Interviewer: The target is the tRNA threonylcarbamoyladenosine biosynthesis protein TsaE from Verrucomicrobiota, with this sequence: MEINSATILTALRQGLTTQSVADTHHIASVFAEALPVNCTLALYGDLGSGKTTFIAGLARAWDIHEPVTSPTFAIMNIYQGTRTLMHIDAYRLTSPSQFDALGIEEWLTPPFCLAIEWPEKVGSCLPQEAWKLHFTITAEQAHRVELH

The starting minibinder is: MPFLLLVLLQAANPAEKLAKAAPKFGPREKRERLRGFEKVERRAARDFAELEAEGADPEEIEEVRRKFERNGAAYRRALQ

Modelled complex:
Amino acid sequence: MEINSATILTALRQGLTTQSVADTHHIASVFAEALPVNCTLALYGDLGSGKTTFIAGLARAWDIHEPVTSPTFAIMNIYQGTRTLMHIDAYRLTSPSQFDALGIEEWLTPPFCLAIEWPEKVGSCLPQEAWKLHFTITAEQAHRVELH
Amino acid sequence: MPFLLLVLLQAANPAEKLAKAAPKFGPREKRERLRGFEKVERRAARDFAELEAEGADPEEIEEVRRKFERNGAAYRRALQ
Repeated sequence: MEINSATILTALRQGLTTQSVADTHHIASVFAEALPVNCTLALYGDLGSGKTTFIAGLARAWDIHEPVTSPTFAIMNIYQGTRTLMHIDAYRLTSPSQFDALGIEEWLTPPFCLAIEWPEKVGSCLPQEAWKLHFTITAEQAHRVELH
Repeated sequence: MPFLLLVLLQAANPAEKLAKAAPKFGPREKRERLRGFEKVERRAARDFAELEAEGADPEEIEEVRRKFERNGAAYRRALQ
């Protein structure tokens, strides 16, 4: 199956293996083309599973030239390209009410992408329409990403 | 530092970043972003008041408030 904007969703639902940062960036850039202009992404997976690398690949597709790093300590980062990217790392949150307190929707002007790492911390505050991506480590330099 | 105060401290960073991007925004987008930021400011005011009522350290509150207001003023200027 050739990976392009017409085939990426089917391929991700089956699961894609990546063996480099460049692979992950490429898959993310194609996925970015298939996303609606306003979207929420929930990224599940352990530390080092490729979540932040994937978000960096999306950012590159949206003409964001800043380095994209996990906002674990800062909780949230914002970037402006052809759309606004709000990057949330919920790892340190202890309740869904803490997520609500971030007031993130007041920052989101269309077109936007809200990308949430550790979405299990968000609970019922996670929008039902969120796109759910699962990242797993399959070998030292190999990862798998699935759209559920 | 209370979690809510951390949130307010972190909210100053988006204002700074978006102020740098604002020259790229057209007049309609600037108006929309200004309306959104006014909501951010109203939420922040409520949060600062809650921190005061809960007895959080007044010096920490004021330091974060000054940073938030400084970055917010810069963002407002960039949107005008």

Designer: Every structure and outcome here is a computed prediction, and nothing has been measured.

Interviewer: What does D47Y, in the binder's second helix, do?

Designer: Predicted affinity falls sharply. Asp47 has no stable contact with the target, and with tyrosine there the binder can no longer be placed reliably, so the contacts offer no explanation. The starting design remains the incumbent, the best so far and the base for further mutations.

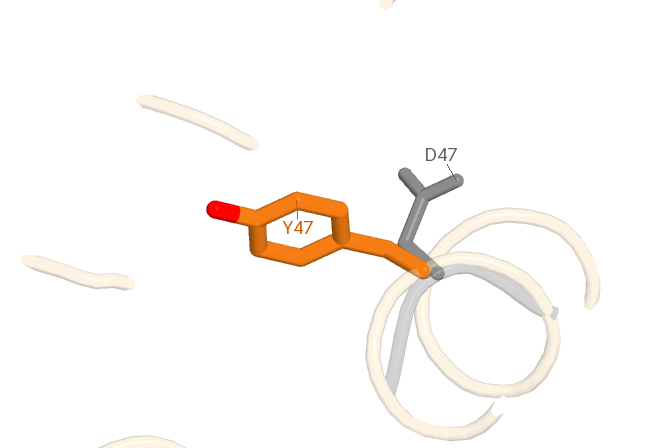
D47Y laid onto the earlier pose, old side chain gray and new orange; target residues, blue in these close-ups, are too distant to appear. Dashes in these pictures mark polar contacts in a single prediction; the discussion ignores those that don't recur across predictions.

Interviewer: And E29M, in the same helix?

Designer: The modelled interface improves. Glu29 had no lasting partner, whereas methionine rests against Thr109 in a target loop. Binder Arg33 also gains a hydrogen bond to the backbone of target Trp107. A flexible, nonpolar side chain probably suits threonine's methyl group better than a carboxylate does. This design becomes the incumbent.

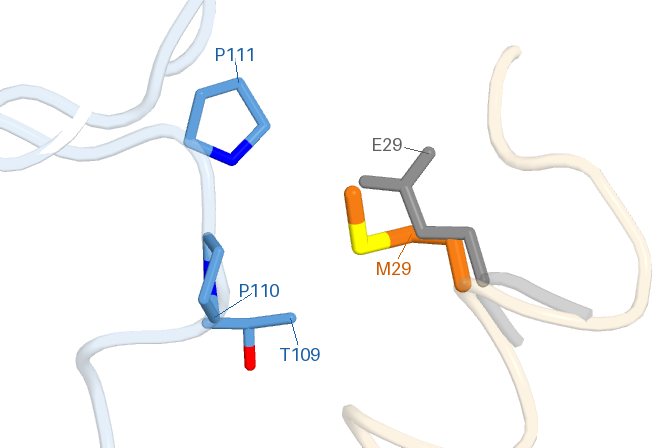
E29M beside target Thr109, Pro110 and Pro111.

Interviewer: What about A11V in the first helix, together with F25M in the loop after it?

Designer: The pair is predicted to be strongly deleterious and is dropped. Binder Ala11 only grazed target Met76 and Trp107, while binder Phe25 lay against target Gln80. The variant has no trustworthy placement. Branched valine might crowd its site, or the aromatic ring might be missed, but I cannot separate the two effects.

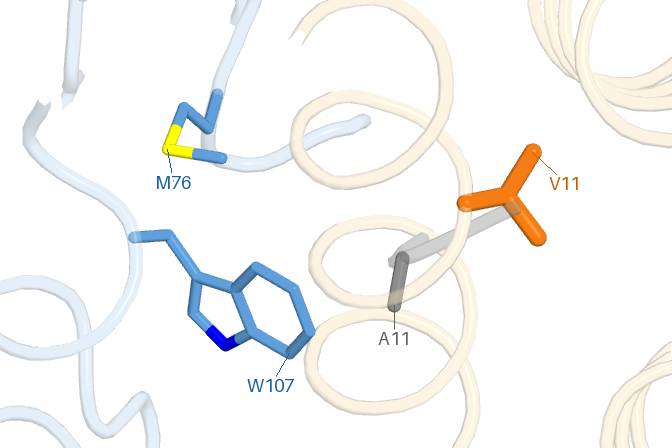
A11V near target Met76 and Trp107.

Interviewer: How does A11P fare alone?

Designer: It is predicted to impair binding severely, so alanine stays. Its light touch on target Met76 and Trp107 again gives way to an uncertain placement. Proline lacks the amide hydrogen that helical bonding needs, and valine is also a poorer helix former than alanine. This position may want a small, helix-friendly residue.

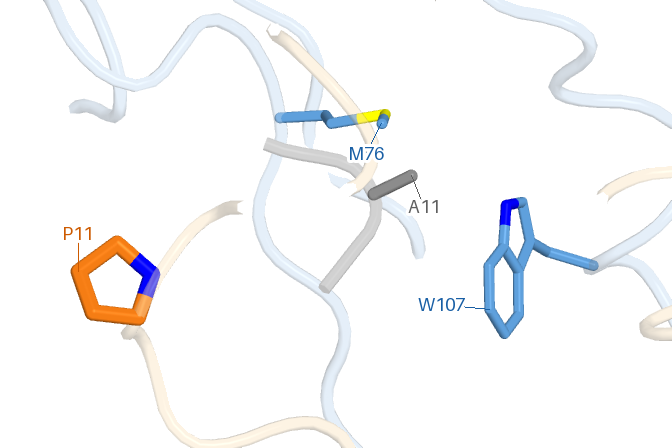
A11P laid onto the earlier pose, with target Met76 and Trp107.

Interviewer: What happens with L6M, in the first helix?

Designer: It is predicted to be neutral. Leucine and methionine both lean on Ile75 in a target loop, and their similar size and greasiness presumably let either do the job. The incumbent keeps Leu6.

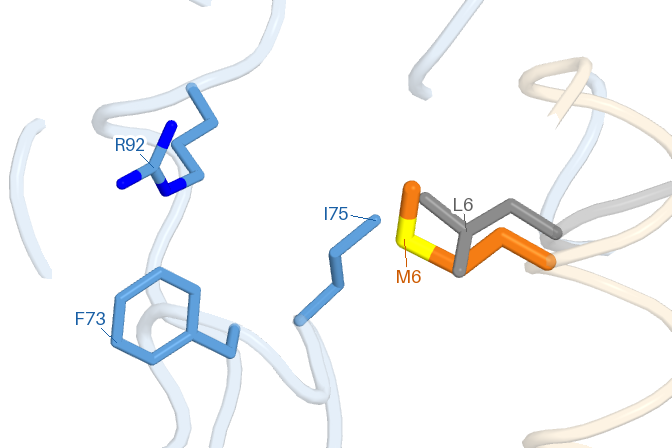
L6M with target Phe73, Ile75 and Arg92.

Interviewer: Suppose the second helix takes both R35E and D47I.

Designer: Predicted affinity rises, and both mutations join the incumbent. Neither position holds a steady contact with the target before or after, so the contacts don't explain the gain, and neither mutation can claim it alone. Position 47 evidently can accept a replacement for aspartate, despite the result with tyrosine.

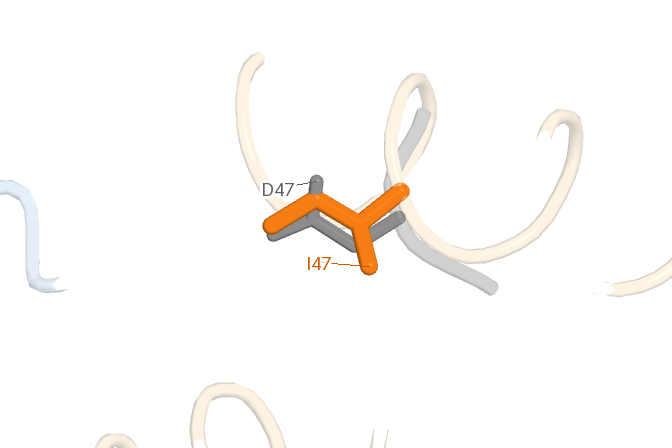
D47I, with no target residue near enough to draw.

Interviewer: What about F3T in the first helix with R43K in the second?

Designer: The modelled interface deteriorates, and the incumbent stands. Binder Phe3 touched target Leu93 and Gln98; the smaller threonine keeps only Gln98. Binder Arg43 lay along target Gly103 and Glu106, forming salt bridges to Glu105 and Glu106. Lysine instead bridges target Asp100 and Glu105 and hydrogen-bonds to the Asp100 backbone. Binder Ile47 and Tyr75 newly reach target Ala101 and Trp107, respectively, apparently without compensating. Either mutation could be responsible.

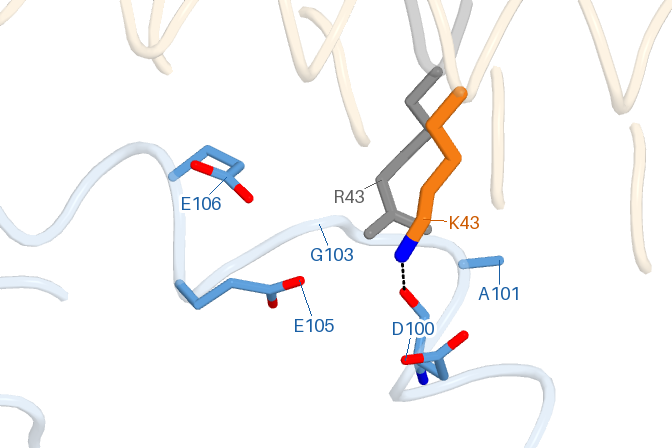
R43K among target Asp100, Ala101, Gly103, Glu105 and Glu106.

Interviewer: And R43I by itself?

Designer: Predicted affinity decreases steeply. Isoleucine merely brushes target Glu106, the salt bridges vanish, and the binder shifts on the target. I infer that this acidic patch wants a long, positively charged partner, which a short hydrocarbon cannot mimic. Arg43 stays.

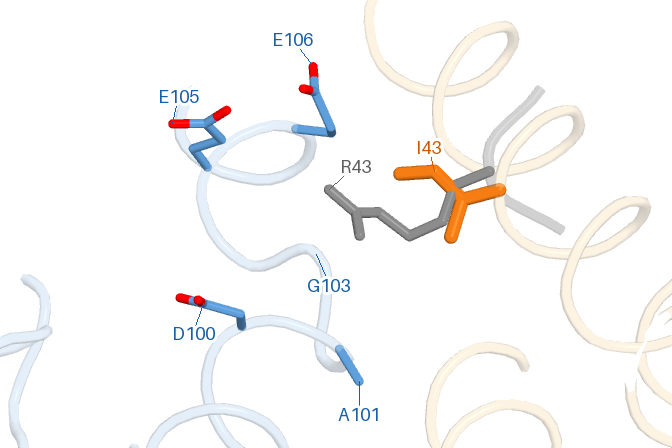
R43I with target Asp100, Ala101, Gly103, Glu105 and Glu106.

Interviewer: How does a design with L4W and P14Y, both in the first helix, compare?

Designer: It is predicted to impair binding and is set aside. Leu4 scarcely reached target Ala101, while tryptophan meets Ala101 and Leu102. Tyrosine keeps proline's contacts with target Ile78 and Trp107, adds Met76 and Asn77, and hydrogen-bonds to the Met76 backbone. Binder Phe3 and Ala11 gain contacts too. All that added contact fails to explain the loss, though either bulky ring might bring strain.

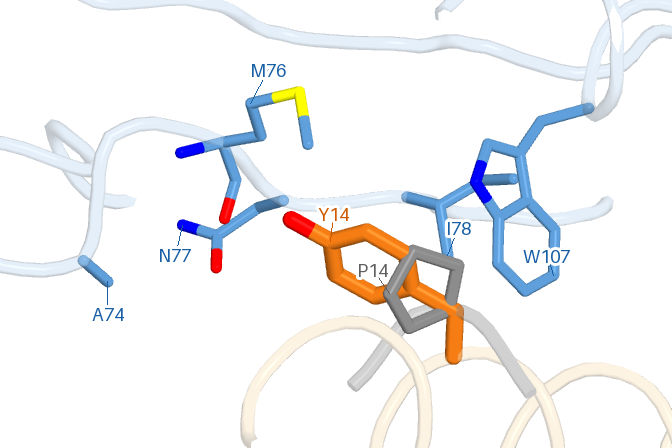
P14Y with target Ala74, Met76, Asn77, Ile78 and Trp107.

Interviewer: What comes of K17F in the first helix plus V40I in the second?

Designer: The modelled interface deteriorates badly, so neither is kept. Binder Lys17 formed a salt bridge with target Glu66 and a hydrogen bond to the Ile78 backbone. Phenylalanine can make neither, although it still touches Ile78. Isoleucine preserves valine's contacts with target Glu106 and Trp107, and binder Ala21 loses target Gln80. The missing polar bonds are the likelier cause, but the pairing leaves that unproven.

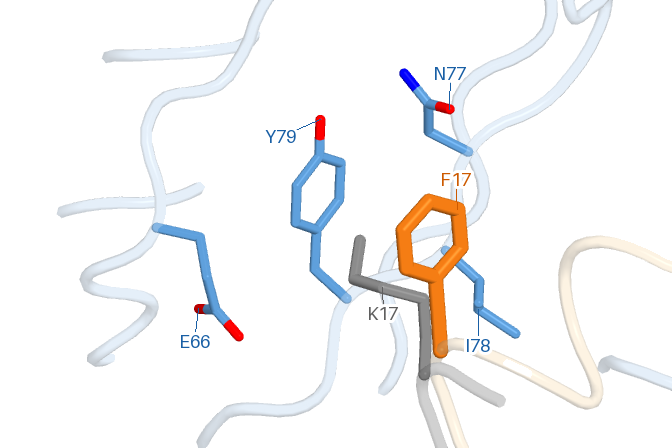
K17F beside target Glu66, Asn77, Ile78 and Tyr79.

Interviewer: What does P14M do?

Designer: Predicted affinity increases, making this the incumbent. Where proline met target Ile78 and Trp107, methionine also reaches Met76, Asn77 and Met86 on the target's strands. New hydrogen bonds link binder Gln10 to the target Met76 backbone, binder Lys17 to target Asn77, and binder Arg28 to the target Pro110 backbone, though Lys17 stops resting against Ile78.

Methionine probably adapts well to this largely hydrophobic patch. Removing proline may also help the helix, but that was not enough in the design carrying tyrosine here alongside L4W.

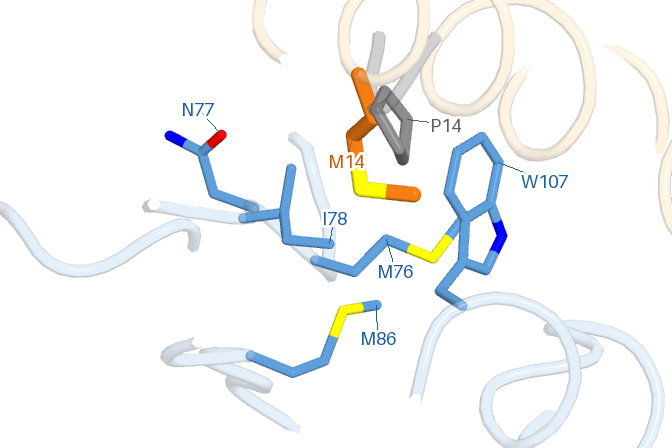
P14M among target Met76, Asn77, Ile78, Met86 and Trp107.

Interviewer: And L6Q combined with K39F, in the second helix?

Designer: Predicted affinity is essentially unchanged, as is the incumbent. Glutamine gives up leucine's contact with target Ile75 and only skims Phe73. Phenylalanine lies against target Glu106 as lysine did, and binder Lys17 adds packing with target Glu66. Both positions look tolerant, unless opposing effects cancel.

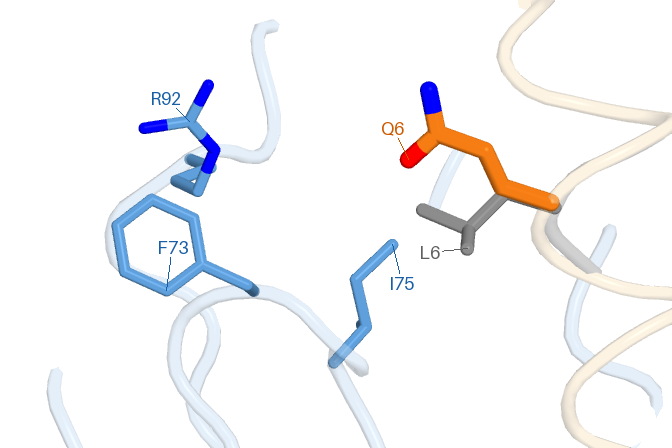
L6Q near target Phe73, Ile75 and Arg92.

Interviewer: How about V40W?

Designer: That is predicted to be neutral. Tryptophan retains valine's contacts with target Glu106 and Trp107, reaches Gly103, and hydrogen-bonds to the Leu102 backbone. Its own backbone bonds to Glu106, and binder Arg43 gains a bond to the target Asp100 backbone. Perhaps the cost of accommodating the ring offsets these additions. Val40 stays.

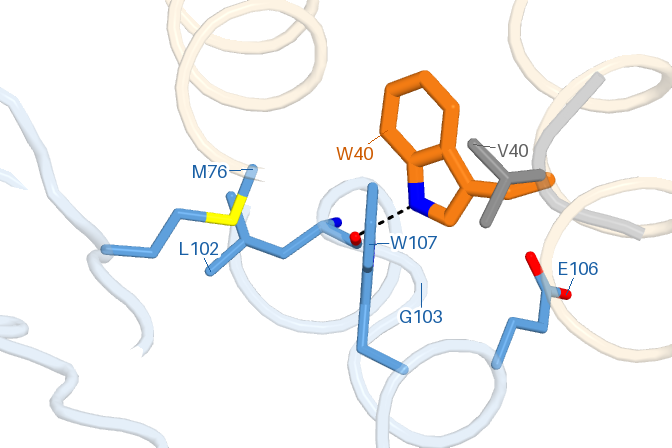
V40W with target Met76, Leu102, Gly103, Glu106 and Trp107.

Interviewer: What follows from L18F, in the first helix, with K39H?

Designer: The combination is predicted to be deleterious and is not kept. Binder Leu18 spanned target Ile78 and Trp107; phenylalanine keeps Ile78 but trades Trp107 for Tyr79 and Gln80. Histidine still meets target Glu106. Binder Ala21 loses Gln80, and binder Arg28 its bond to the target Pro110 backbone. The larger ring at 18 may displace its neighbours, although K39H could contribute.

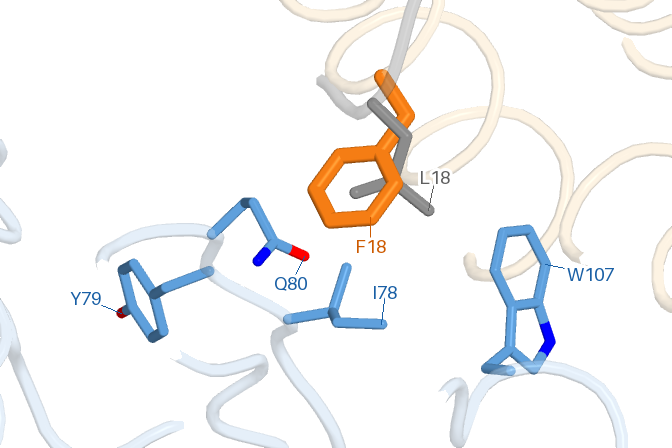
L18F beside target Ile78, Tyr79, Gln80 and Trp107.

Interviewer: And L18I alone?

Designer: The modelled interface holds about level. Isoleucine keeps target Ile78 and lets go of Trp107, while binder Lys17 settles against Ile78 again and binder Arg43 bonds to the target Asp100 backbone. An aliphatic side chain of this size seems sufficient even without the Trp107 contact. The incumbent retains leucine.

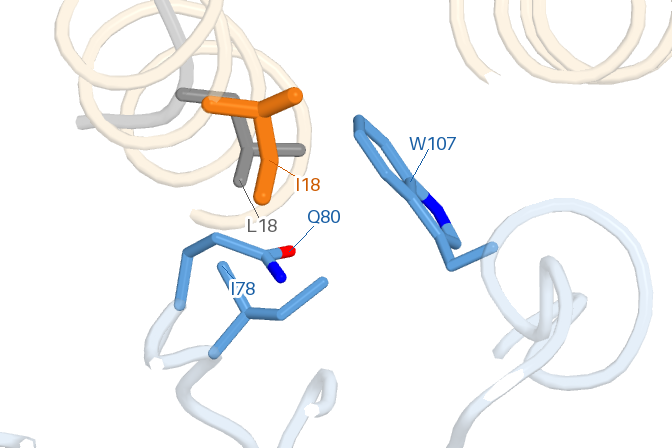
L18I with target Ile78, Gln80 and Trp107.

Interviewer: What if F3P accompanies L18F?

Designer: Predicted affinity falls a long way, and both are discarded. Proline keeps target Gln98 but loses Leu93, while Phe18 this time holds both Ile78 and Trp107 of the target. Binder Met14 loses target Asn77 and Met86, and binder Lys17 its salt bridge to Glu66, despite new contacts from binder Leu4, Val7 and Arg33. Losing Phe3 may unsettle the first helix, though this design doesn't isolate it.

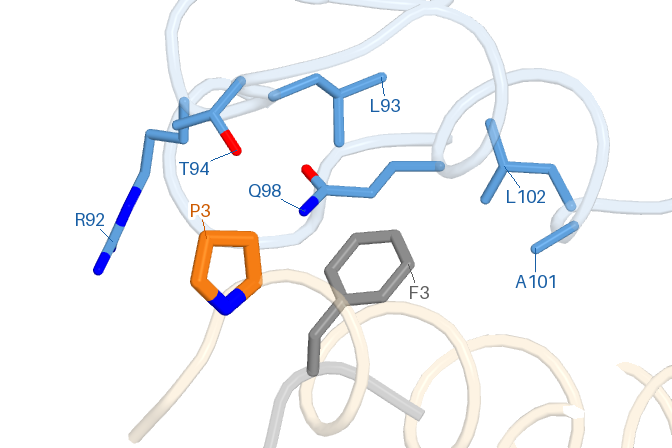
F3P with target Arg92, Leu93, Thr94, Gln98, Ala101 and Leu102.

Interviewer: What does F3E do on its own?

Designer: It is predicted to impair binding greatly. Glutamate forms a salt bridge with target Arg92 but abandons Leu93 and Gln98. Binder Leu4, Val7 and Lys17 pick up some packing, yet Met14 again loses target Asn77 and Met86, and Lys17 its hydrogen bond to Asn77. Every design replacing Phe3 loses target Leu93 and fares worse, which suggests the ring is a hydrophobic anchor. Phe3 stays.

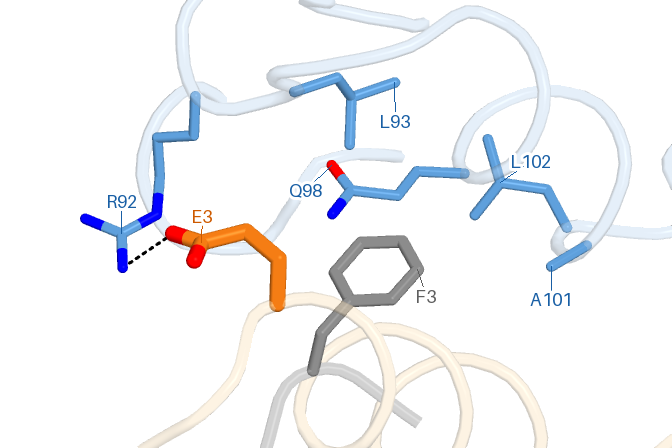
F3E among target Arg92, Leu93, Gln98, Ala101 and Leu102.

Interviewer: How does K39R fare?

Designer: Predicted affinity hardly moves, so Lys39 remains. Arginine keeps the contact with target Glu106 and adds a salt bridge. Binder Arg43 already pairs with that glutamate, which may leave little to gain from another positive charge.

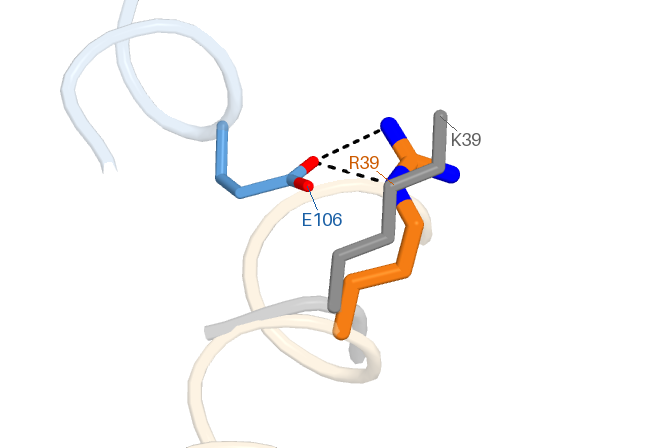
K39R next to target Glu106.

Interviewer: And A21S, in the first helix?

Designer: The mutation is predicted to be neutral and is not adopted. Both small side chains sit against target Gln80, and serine's hydroxyl finds no hydrogen bond across the interface.

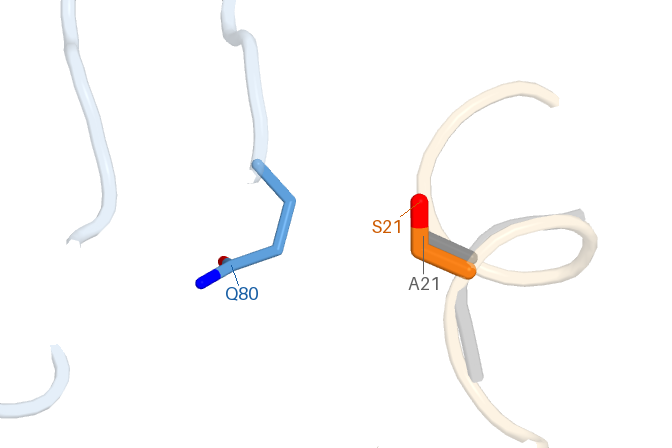
A21S next to target Gln80.

Interviewer: Which design comes out best overall?

Designer: The one carrying P14M, E29M, R35E and D47I. Its predicted affinity is far above the starting design's, and its interface is modelled with confidence. Its sequence is: MPFLLLVLLQAANMAEKLAKAAPKFGPRMKRERLEGFEKVERRAARIFAELEAEGADPEEIEEVRRKFERNGAAYRRALQ

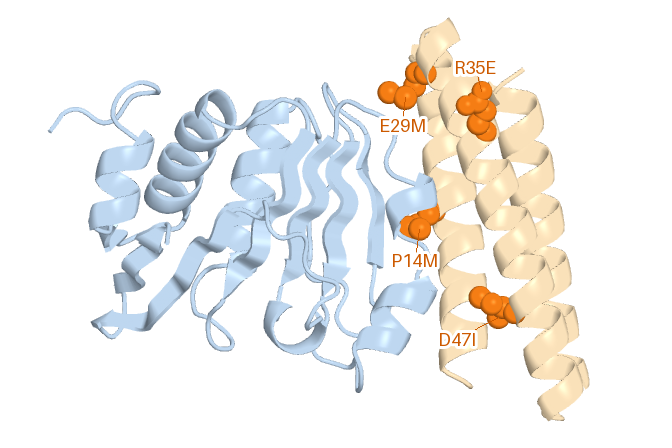
The final complex, target pale blue and binder pale orange, with side chains that differ from the start as orange spheres.

Interviewer: So what does this target want from a binder?

Designer: The predictions favor hydrophobic cover for target Ile78, Trp107 and their neighbours: a flexible methionine at binder position 14 and a medium aliphatic residue at 18, supported by Phe37 and Val40. They also favor phenylalanine at 3 against target Leu93, and methionine at 29 against target Thr109.

Around these, they favor long, positive side chains, with binder Lys17 facing target Glu66 and binder Arg43 facing target Glu105 and Glu106. Binder Gln10 and Arg33 add hydrogen bonds, though neither is varied here. Binder positions 6, 21 and 39 appear more forgiving, and 40 accepts tryptophan without predicted benefit.

They argue against replacing Phe3, putting proline in place of the small Ala11, placing tyrosine at 47, or removing the positive charge at 43 and probably 17. Added aromatic bulk at 4, 14 or 18 is suspect too, although that evidence comes only from paired mutations. Preserving the anchors appears to matter more than simply adding contacts.